# Substitutions in a minibinder against alpha 1,4-glycosyltransferase

The target is an alpha 1,4-glycosyltransferase from Bacteroidota.

Target sequence: MNNNSIIQFLWVGNEISRMEKLCLRSFMKNSHIVHLYSYEYIDDIPEGVILMDASEIIPASKIFKYKNSDSYAGFANLFRYKLLLEKGGFWSDLDIICLKPLLVDEKYVFASERLHNNNVQVNNCFIGVPKNSEIMRYCYTSALKKKSEDLHWGETGPKLLTEAVIKFGLDEYVVDPDVICPIDFWNCQYFVSKSLKEVINEDSYTIHLWNEMWRRNSMDKFIEYSHNCLYEELQNMYPV

Starting binder: MSELDPEELAGLSDEERAEFMKKFFAQTYKQAGFKDKDGNPRELSESDFDGFDVDSFSSDSFDELDDWLRKKL

This is the structural model for those sequences.
């Protein structure tokens, strides 16, 4: 992957927080071109972001939330698989902070996360694939089926992608958790309590902030925290 | 509080890992709050997670845990 690789994002809604803005700025500061897919006008988008019409991938009438969740995560899973099937390239969630240019010269790249039982699971927060790949076709059609069954949004995320990576023999393209998801999801408090140097080493290309864990811990991504915590250090590294 | 780096976690027994996960769940639901199947607030403790299979739990498993709790409670 070269320094000018296009990174593709989705936002559903009209307002983004400091977290999403930080994500977008961090990729651009690291020489990436940023395409943000949206259905409506979004206030205060960082300069340089290229806005894309999300309705050209999936019509707005198809947006959904799962009935047991007030979240678009299931829709975002479906969207990323269709986007990557049609366009190929790179997908990122809006809670990924880019620390250095992603210089991966591979057809595929998949993130992973540590689990508490010392295993590793593929995470769909960052995906690189060629256009019209069989793996994205599988993920998209599978996610459509699960959506129609009205199941949990988690069934179309990391678990589905892990199954697909194994099915298509793409395990070698899964990068170590330290590369993309260096902080484990159960350590979400680190973002507002620890400094960057305490928890991140030179192996990391990105930091996954785990936005869902912020929500579940009532950590407000809109507010300012202590200037010496990791979240605020990142904000200062990638200023407006 | 429920903070463990990978080396610390790797040094735990299976029982200790399960105990860590129950503490982590209890803290998470305490911070966010929990509503049962009828929408009523419920206060949870570590023992409310007894019987949940923690071995397969991942970052995207909280909706499953929500549903499991609502069925149990």

Every structure and effect described here comes from computational prediction rather than measurement.

## Step 1: A32K

Binder Ala32, in helix 2, rests against target Arg216, and their backbones share a hydrogen bond. Does the A32K variant bind more or less avidly than the starting design?

Prediction: About equally, so the start remains the working design. Lysine only grazes target Arg215, Arg216 and Ser218, suggesting that the backbone bond is dispensable.

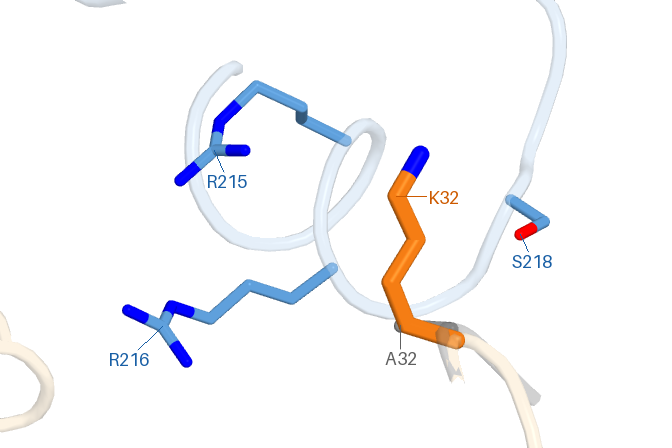
A32K beside target Arg215, Arg216 and Ser218, with the old side chain gray, the new one orange and target residues blue. Throughout, dashed lines are the polar contacts of just the one model drawn; the description keeps to bonds found in a majority of the models.

## Step 2: A10H

Binder Ala10, in helix 1, just brushes target Asn118. Is A10H at least as good as the working design?

Prediction: Yes, it roughly matches it, but is not kept. Histidine packs against that asparagine and hydrogen-bonds to it, without apparent benefit.

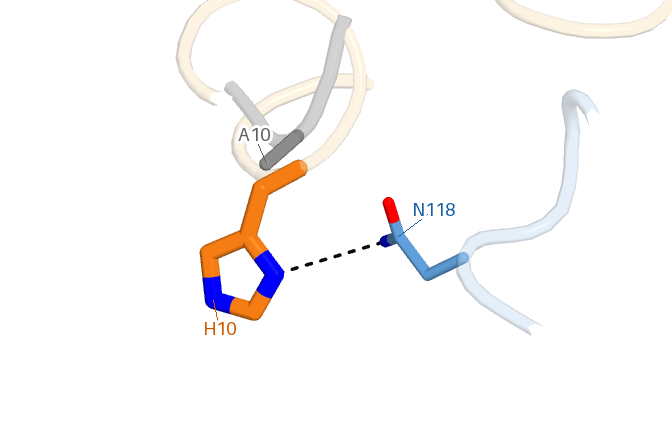
A10H beside target Asn118.

## Step 3: F62D

Binder Phe62, in helix 3, lies against target Met213 and Arg216. Does F62D strengthen the binder's hold?

Prediction: No, binding gets much weaker, and the binder cannot be placed reliably. Aspartate could in principle pair with arginine, but charge apparently cannot replace the ring's broad packing surface.

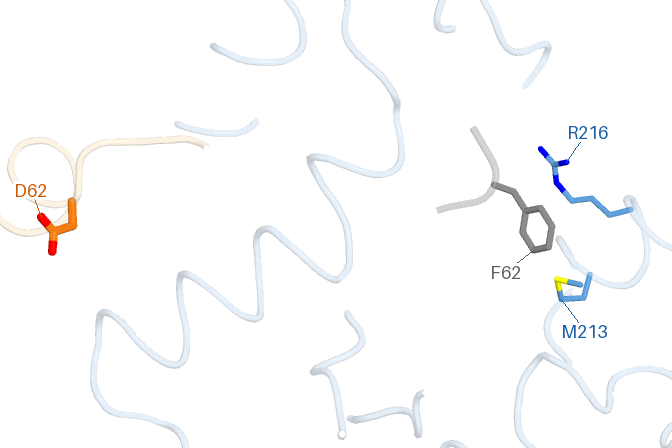
F62D overlaid on the working pose, near target Met213 and Arg216.

## Step 4: P6S

Binder Pro6, in helix 1, touches target Arg114. Does the P6S variant bind more or less avidly?

Prediction: About equally, and proline stays. Serine scarcely reaches target Arg114 and Asp184, so the original contact probably contributes little.

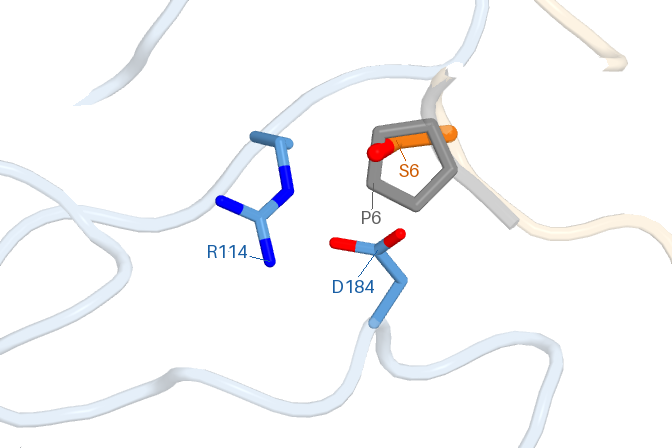
P6S beside target Arg114 and Asp184.

## Step 5: F24L+E64Q

Binder Phe24, in helix 2, nestles against target Phe185, Trp186 and Met213. Binder Glu64, in helix 3, sits near the similarly charged target Glu155. Does F24L+E64Q measure up to the working design?

Prediction: No, it falls short. Leucine reaches only the tryptophan, and glutamine makes no lasting contact. Lost aromatic packing may outweigh any relief from repulsion, though the two effects cannot be separated.

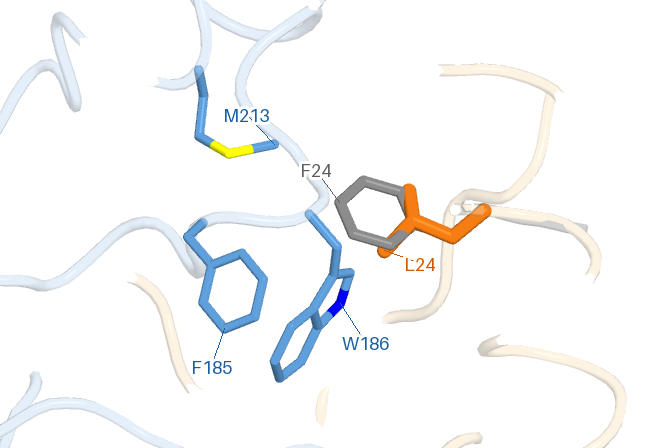
F24L beside target Phe185, Trp186 and Met213.

## Step 6: L9P

Binder Leu9, in helix 1, packs against target His116 and Trp186. Does L9P tighten the grip?

Prediction: No, it loosens greatly. Proline finds no stable contact, the binder shifts, and its Leu4 loses backbone hydrogen bonds to target Trp186 and Asn187. Lacking an amide hydrogen, proline may distort the helix and unseat the preceding loop.

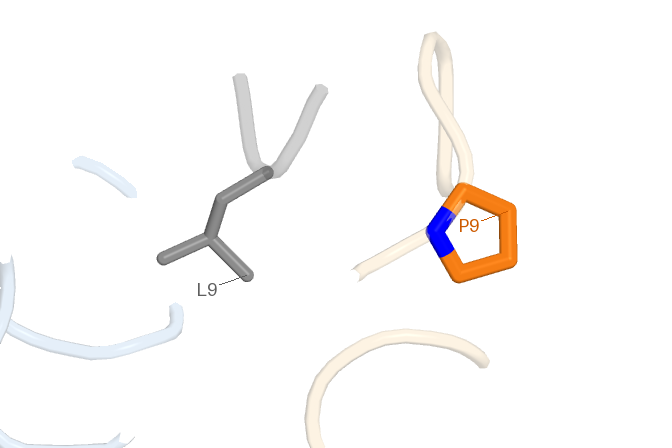
L9P with the earlier binder overlaid on the new pose and no target residue near enough to draw.

## Step 7: L9M+D60L

Binder Leu9 meets target His116 and Trp186, while binder Asp60, in the loop before helix 3, touches target Gly154 and Pro158. Is L9M+D60L more or less avid than the working design?

Prediction: Far less avid, with no dependable bound arrangement. Methionine may fit poorly, or the loop may need a polar residue; either substitution could be responsible.

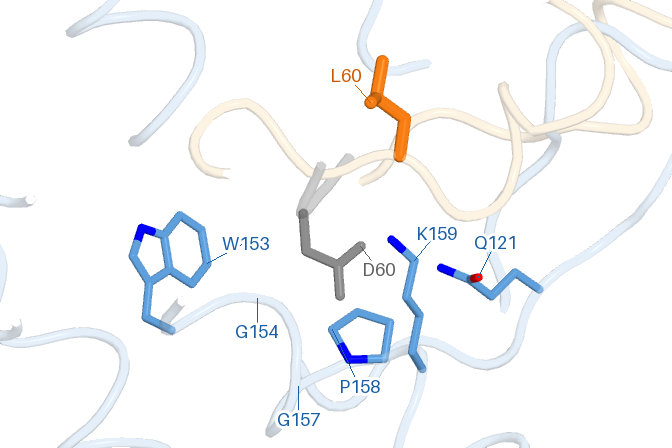
D60L overlaid on the working pose, near target Gly154, Pro158 and Lys159.

## Step 8: F62S

Serine now replaces binder Phe62, the ring against target Met213 and Arg216. Does F62S at least equal the working design?

Prediction: No, it falls far short, and its placement is uncertain. Neutral serine fails as aspartate does, pointing to the missing ring as the likely cause.

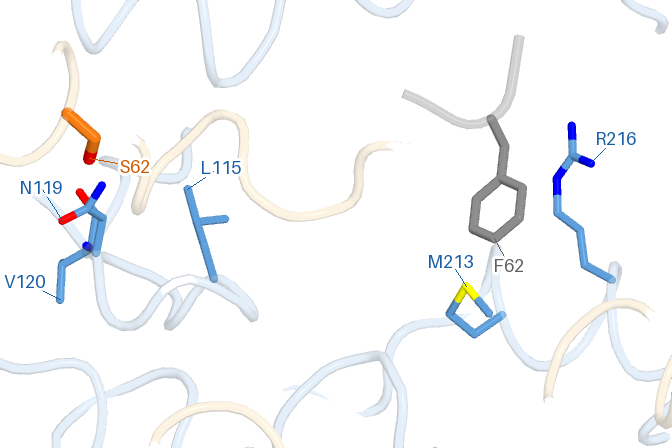
F62S overlaid on the working pose, with target residues including Met213 and Arg216.

## Step 9: M21R+D55F

Binder Met21, in helix 2, touches target His116, and the backbone of binder loop residue Asp55 hydrogen-bonds to target Asn117. Does M21R+D55F strengthen binding?

Prediction: No, binding weakens sharply, and no trustworthy pose emerges. Charge at a packing site or a bulky ring in the loop might disturb this patch, but neither is tested alone.

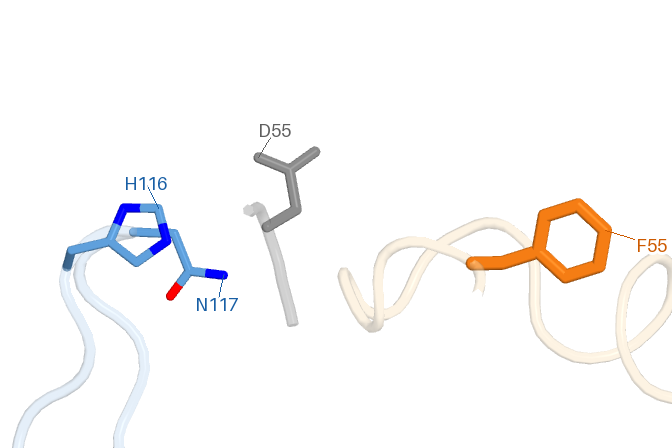
D55F overlaid on the working pose, near target His116 and Asn117.

## Step 10: E3T+T28D

Binder Glu3, in the opening loop, leans on target Tyr190, and binder Thr28, in helix 2, on target Arg216. Does E3T+T28D bind more or less avidly?

Prediction: More avidly, and it becomes the working design. Threonine keeps the tyrosine contact, while aspartate forms a salt bridge with the arginine, which loses its bridge to binder Asp66. Binder Asp5 also gains a hydrogen bond to target Tyr190. A better placed charge pair may help, though the gain belongs to the substitutions jointly.

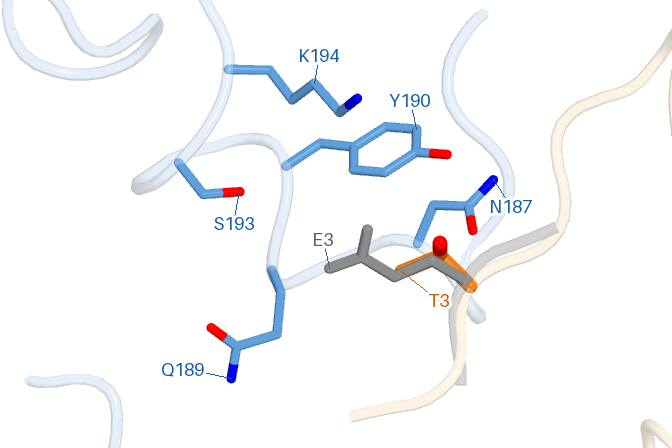
E3T beside target Asn187, Gln189 and Tyr190.

## Step 11: S59A

Binder loop residue Ser59 hydrogen-bonds to target Glu113 and sits against target Phe185 and Trp210. Is S59A as good as the new working design?

Prediction: Yes, and it surpasses it, so S59A is carried forward. Alanine gives up the hydrogen bonds, keeps both aromatic contacts and adds target Met213. This largely nonpolar pocket probably suits a methyl group better than a hydroxyl.

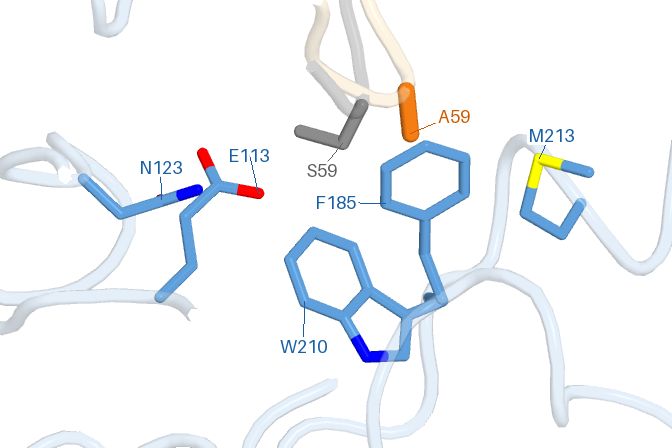
S59A among target Glu113, Phe185, Trp210 and Met213.

## Step 12: F57V+E64I

Binder loop residue Phe57 packs against target Phe185. Binder Glu64 now touches target His152 and forms a salt bridge with target Lys159. Does F57V+E64I firm up the hold?

Prediction: No, binding gets weaker. Valine hardly reaches the target ring, and isoleucine rests on target Gly154 without the salt bridge. Either loss could matter.

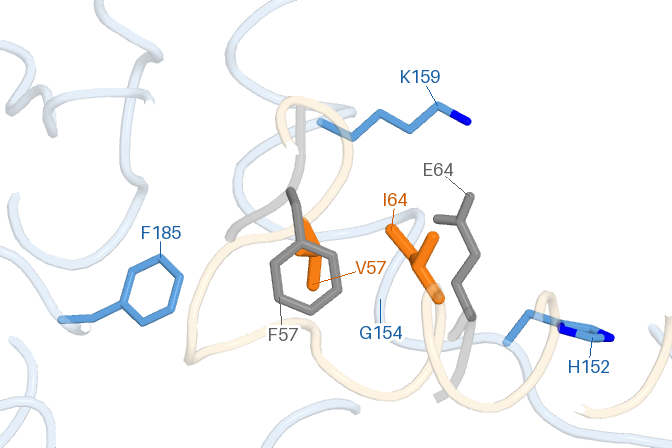
F57V+E64I with target His152, Gly154, Lys159 and Phe185.

## Step 13: F57A

Binder Phe57, the partner of target Phe185, now changes alone. Does the F57A variant bind more or less avidly?

Prediction: Far less avidly, with no reliable placement. The ring-to-ring contact probably anchors this loop.

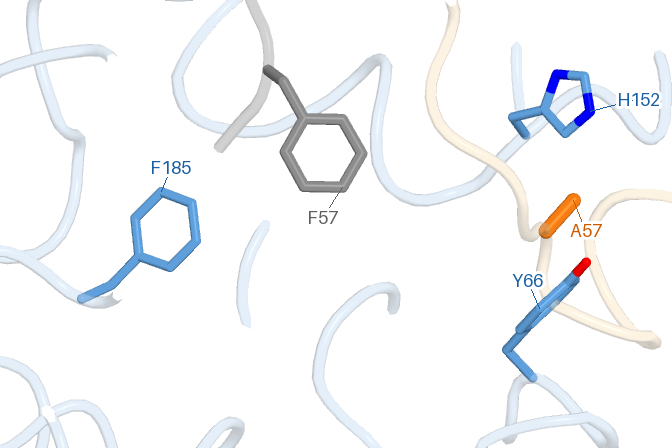
F57A overlaid on the working pose, with target Tyr66, His152 and Phe185.

## Step 14: S58R

Binder loop residue Ser58 now hydrogen-bonds to target Glu113 and touches target Pro158. Does S58R keep pace with the working design?

Prediction: No, it falls short. Arginine lies against target Gln121 and Lys159 instead, and binder Ser56 loses its backbone bond to that glutamine. Extra bulk and a positive charge near lysine may both be unwelcome.

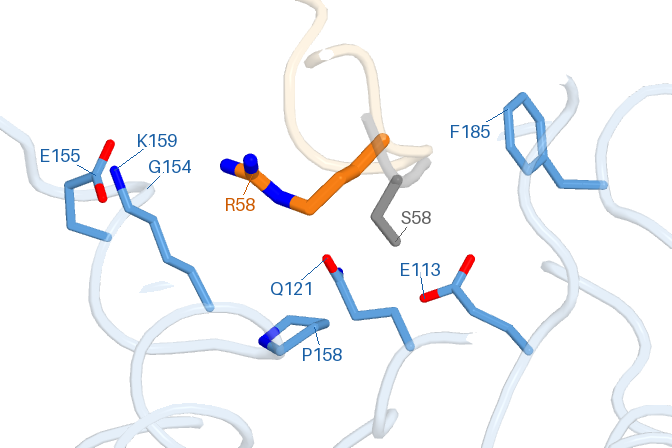
S58R among target Glu113, Gln121, Pro158 and Lys159.

## Step 15: L9H

Binder Leu9 currently rests on target Asn118 and Trp186. Does L9H strengthen binding?

Prediction: No, it weakens it. Histidine hydrogen-bonds to the backbone of target Leu115 and His116 and still touches the tryptophan, but binder Phe20 and Phe24 lose contact with target His116. The new polar bonds apparently do not repay the altered packing.

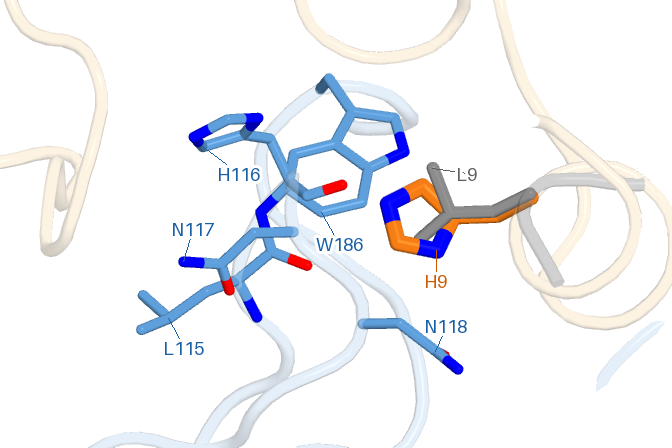
L9H beside target Leu115, His116, Asn118 and Trp186.

## Step 16: Q31H+D60V

Binder Gln31, in helix 2, touches target Asn217, and binder Asp60 touches target Pro158. Is Q31H+D60V more or less avid than the working design?

Prediction: Less avid. Both positions keep their partners while contacts rearrange around target His116 and Asn118, leaving no clear explanation.

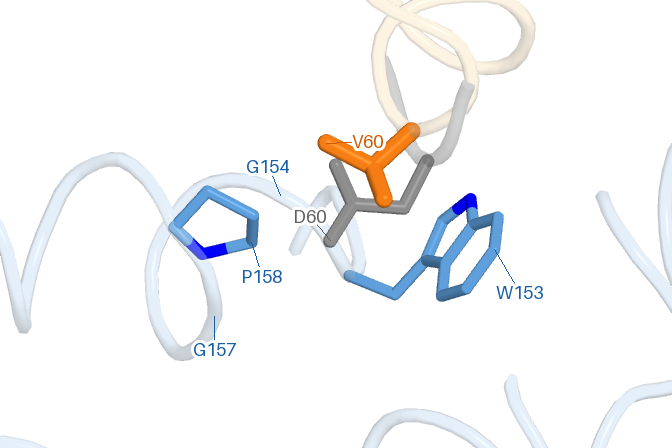
D60V beside target Trp153, Gly154, Gly157 and Pro158.

## The final design: E3T+T28D+S59A

The best design carries these three substitutions and is predicted to bind far better than the start, with a confidently modelled interface.

Final sequence: MSTLDPEELAGLSDEERAEFMKKFFAQDYKQAGFKDKDGNPRELSESDFDGFDVDSFSADSFDELDDWLRKKL

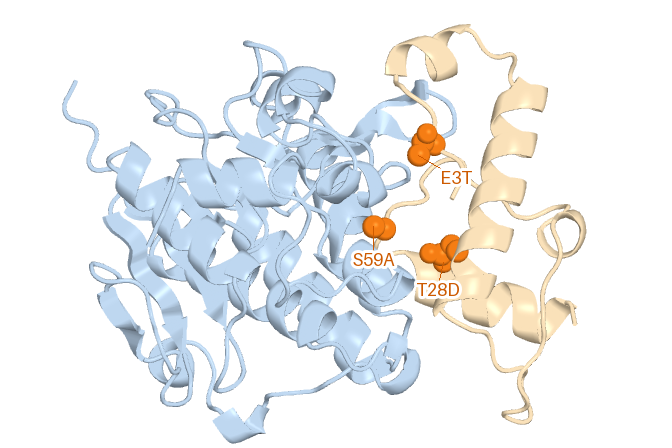
The final complex, with the target pale blue, the binder pale orange and the substituted side chains as orange spheres.

## What this target wants

The predictions favor nonpolar packing across target Phe185, Trp186, Trp210 and Met213. On the binder, that means aromatic rings at positions 57 and 62, probably another at 24, leucine at 9 and a small alanine at 59.

Around this core, they favor serine over arginine at binder position 58, beside target Glu113. Binder Asp28 facing target Arg216, Thr3 facing target Tyr190 and Glu64 facing target Lys159 also look suitable, though their evidence comes only from paired substitutions.

The predictions argue against shrinking the aromatic anchors or putting proline or histidine at binder position 9. Nonpolar replacements for binder Asp60 are suspect too, although never tested alone. Extra hydrogen bonds are no guarantee of better predicted binding here.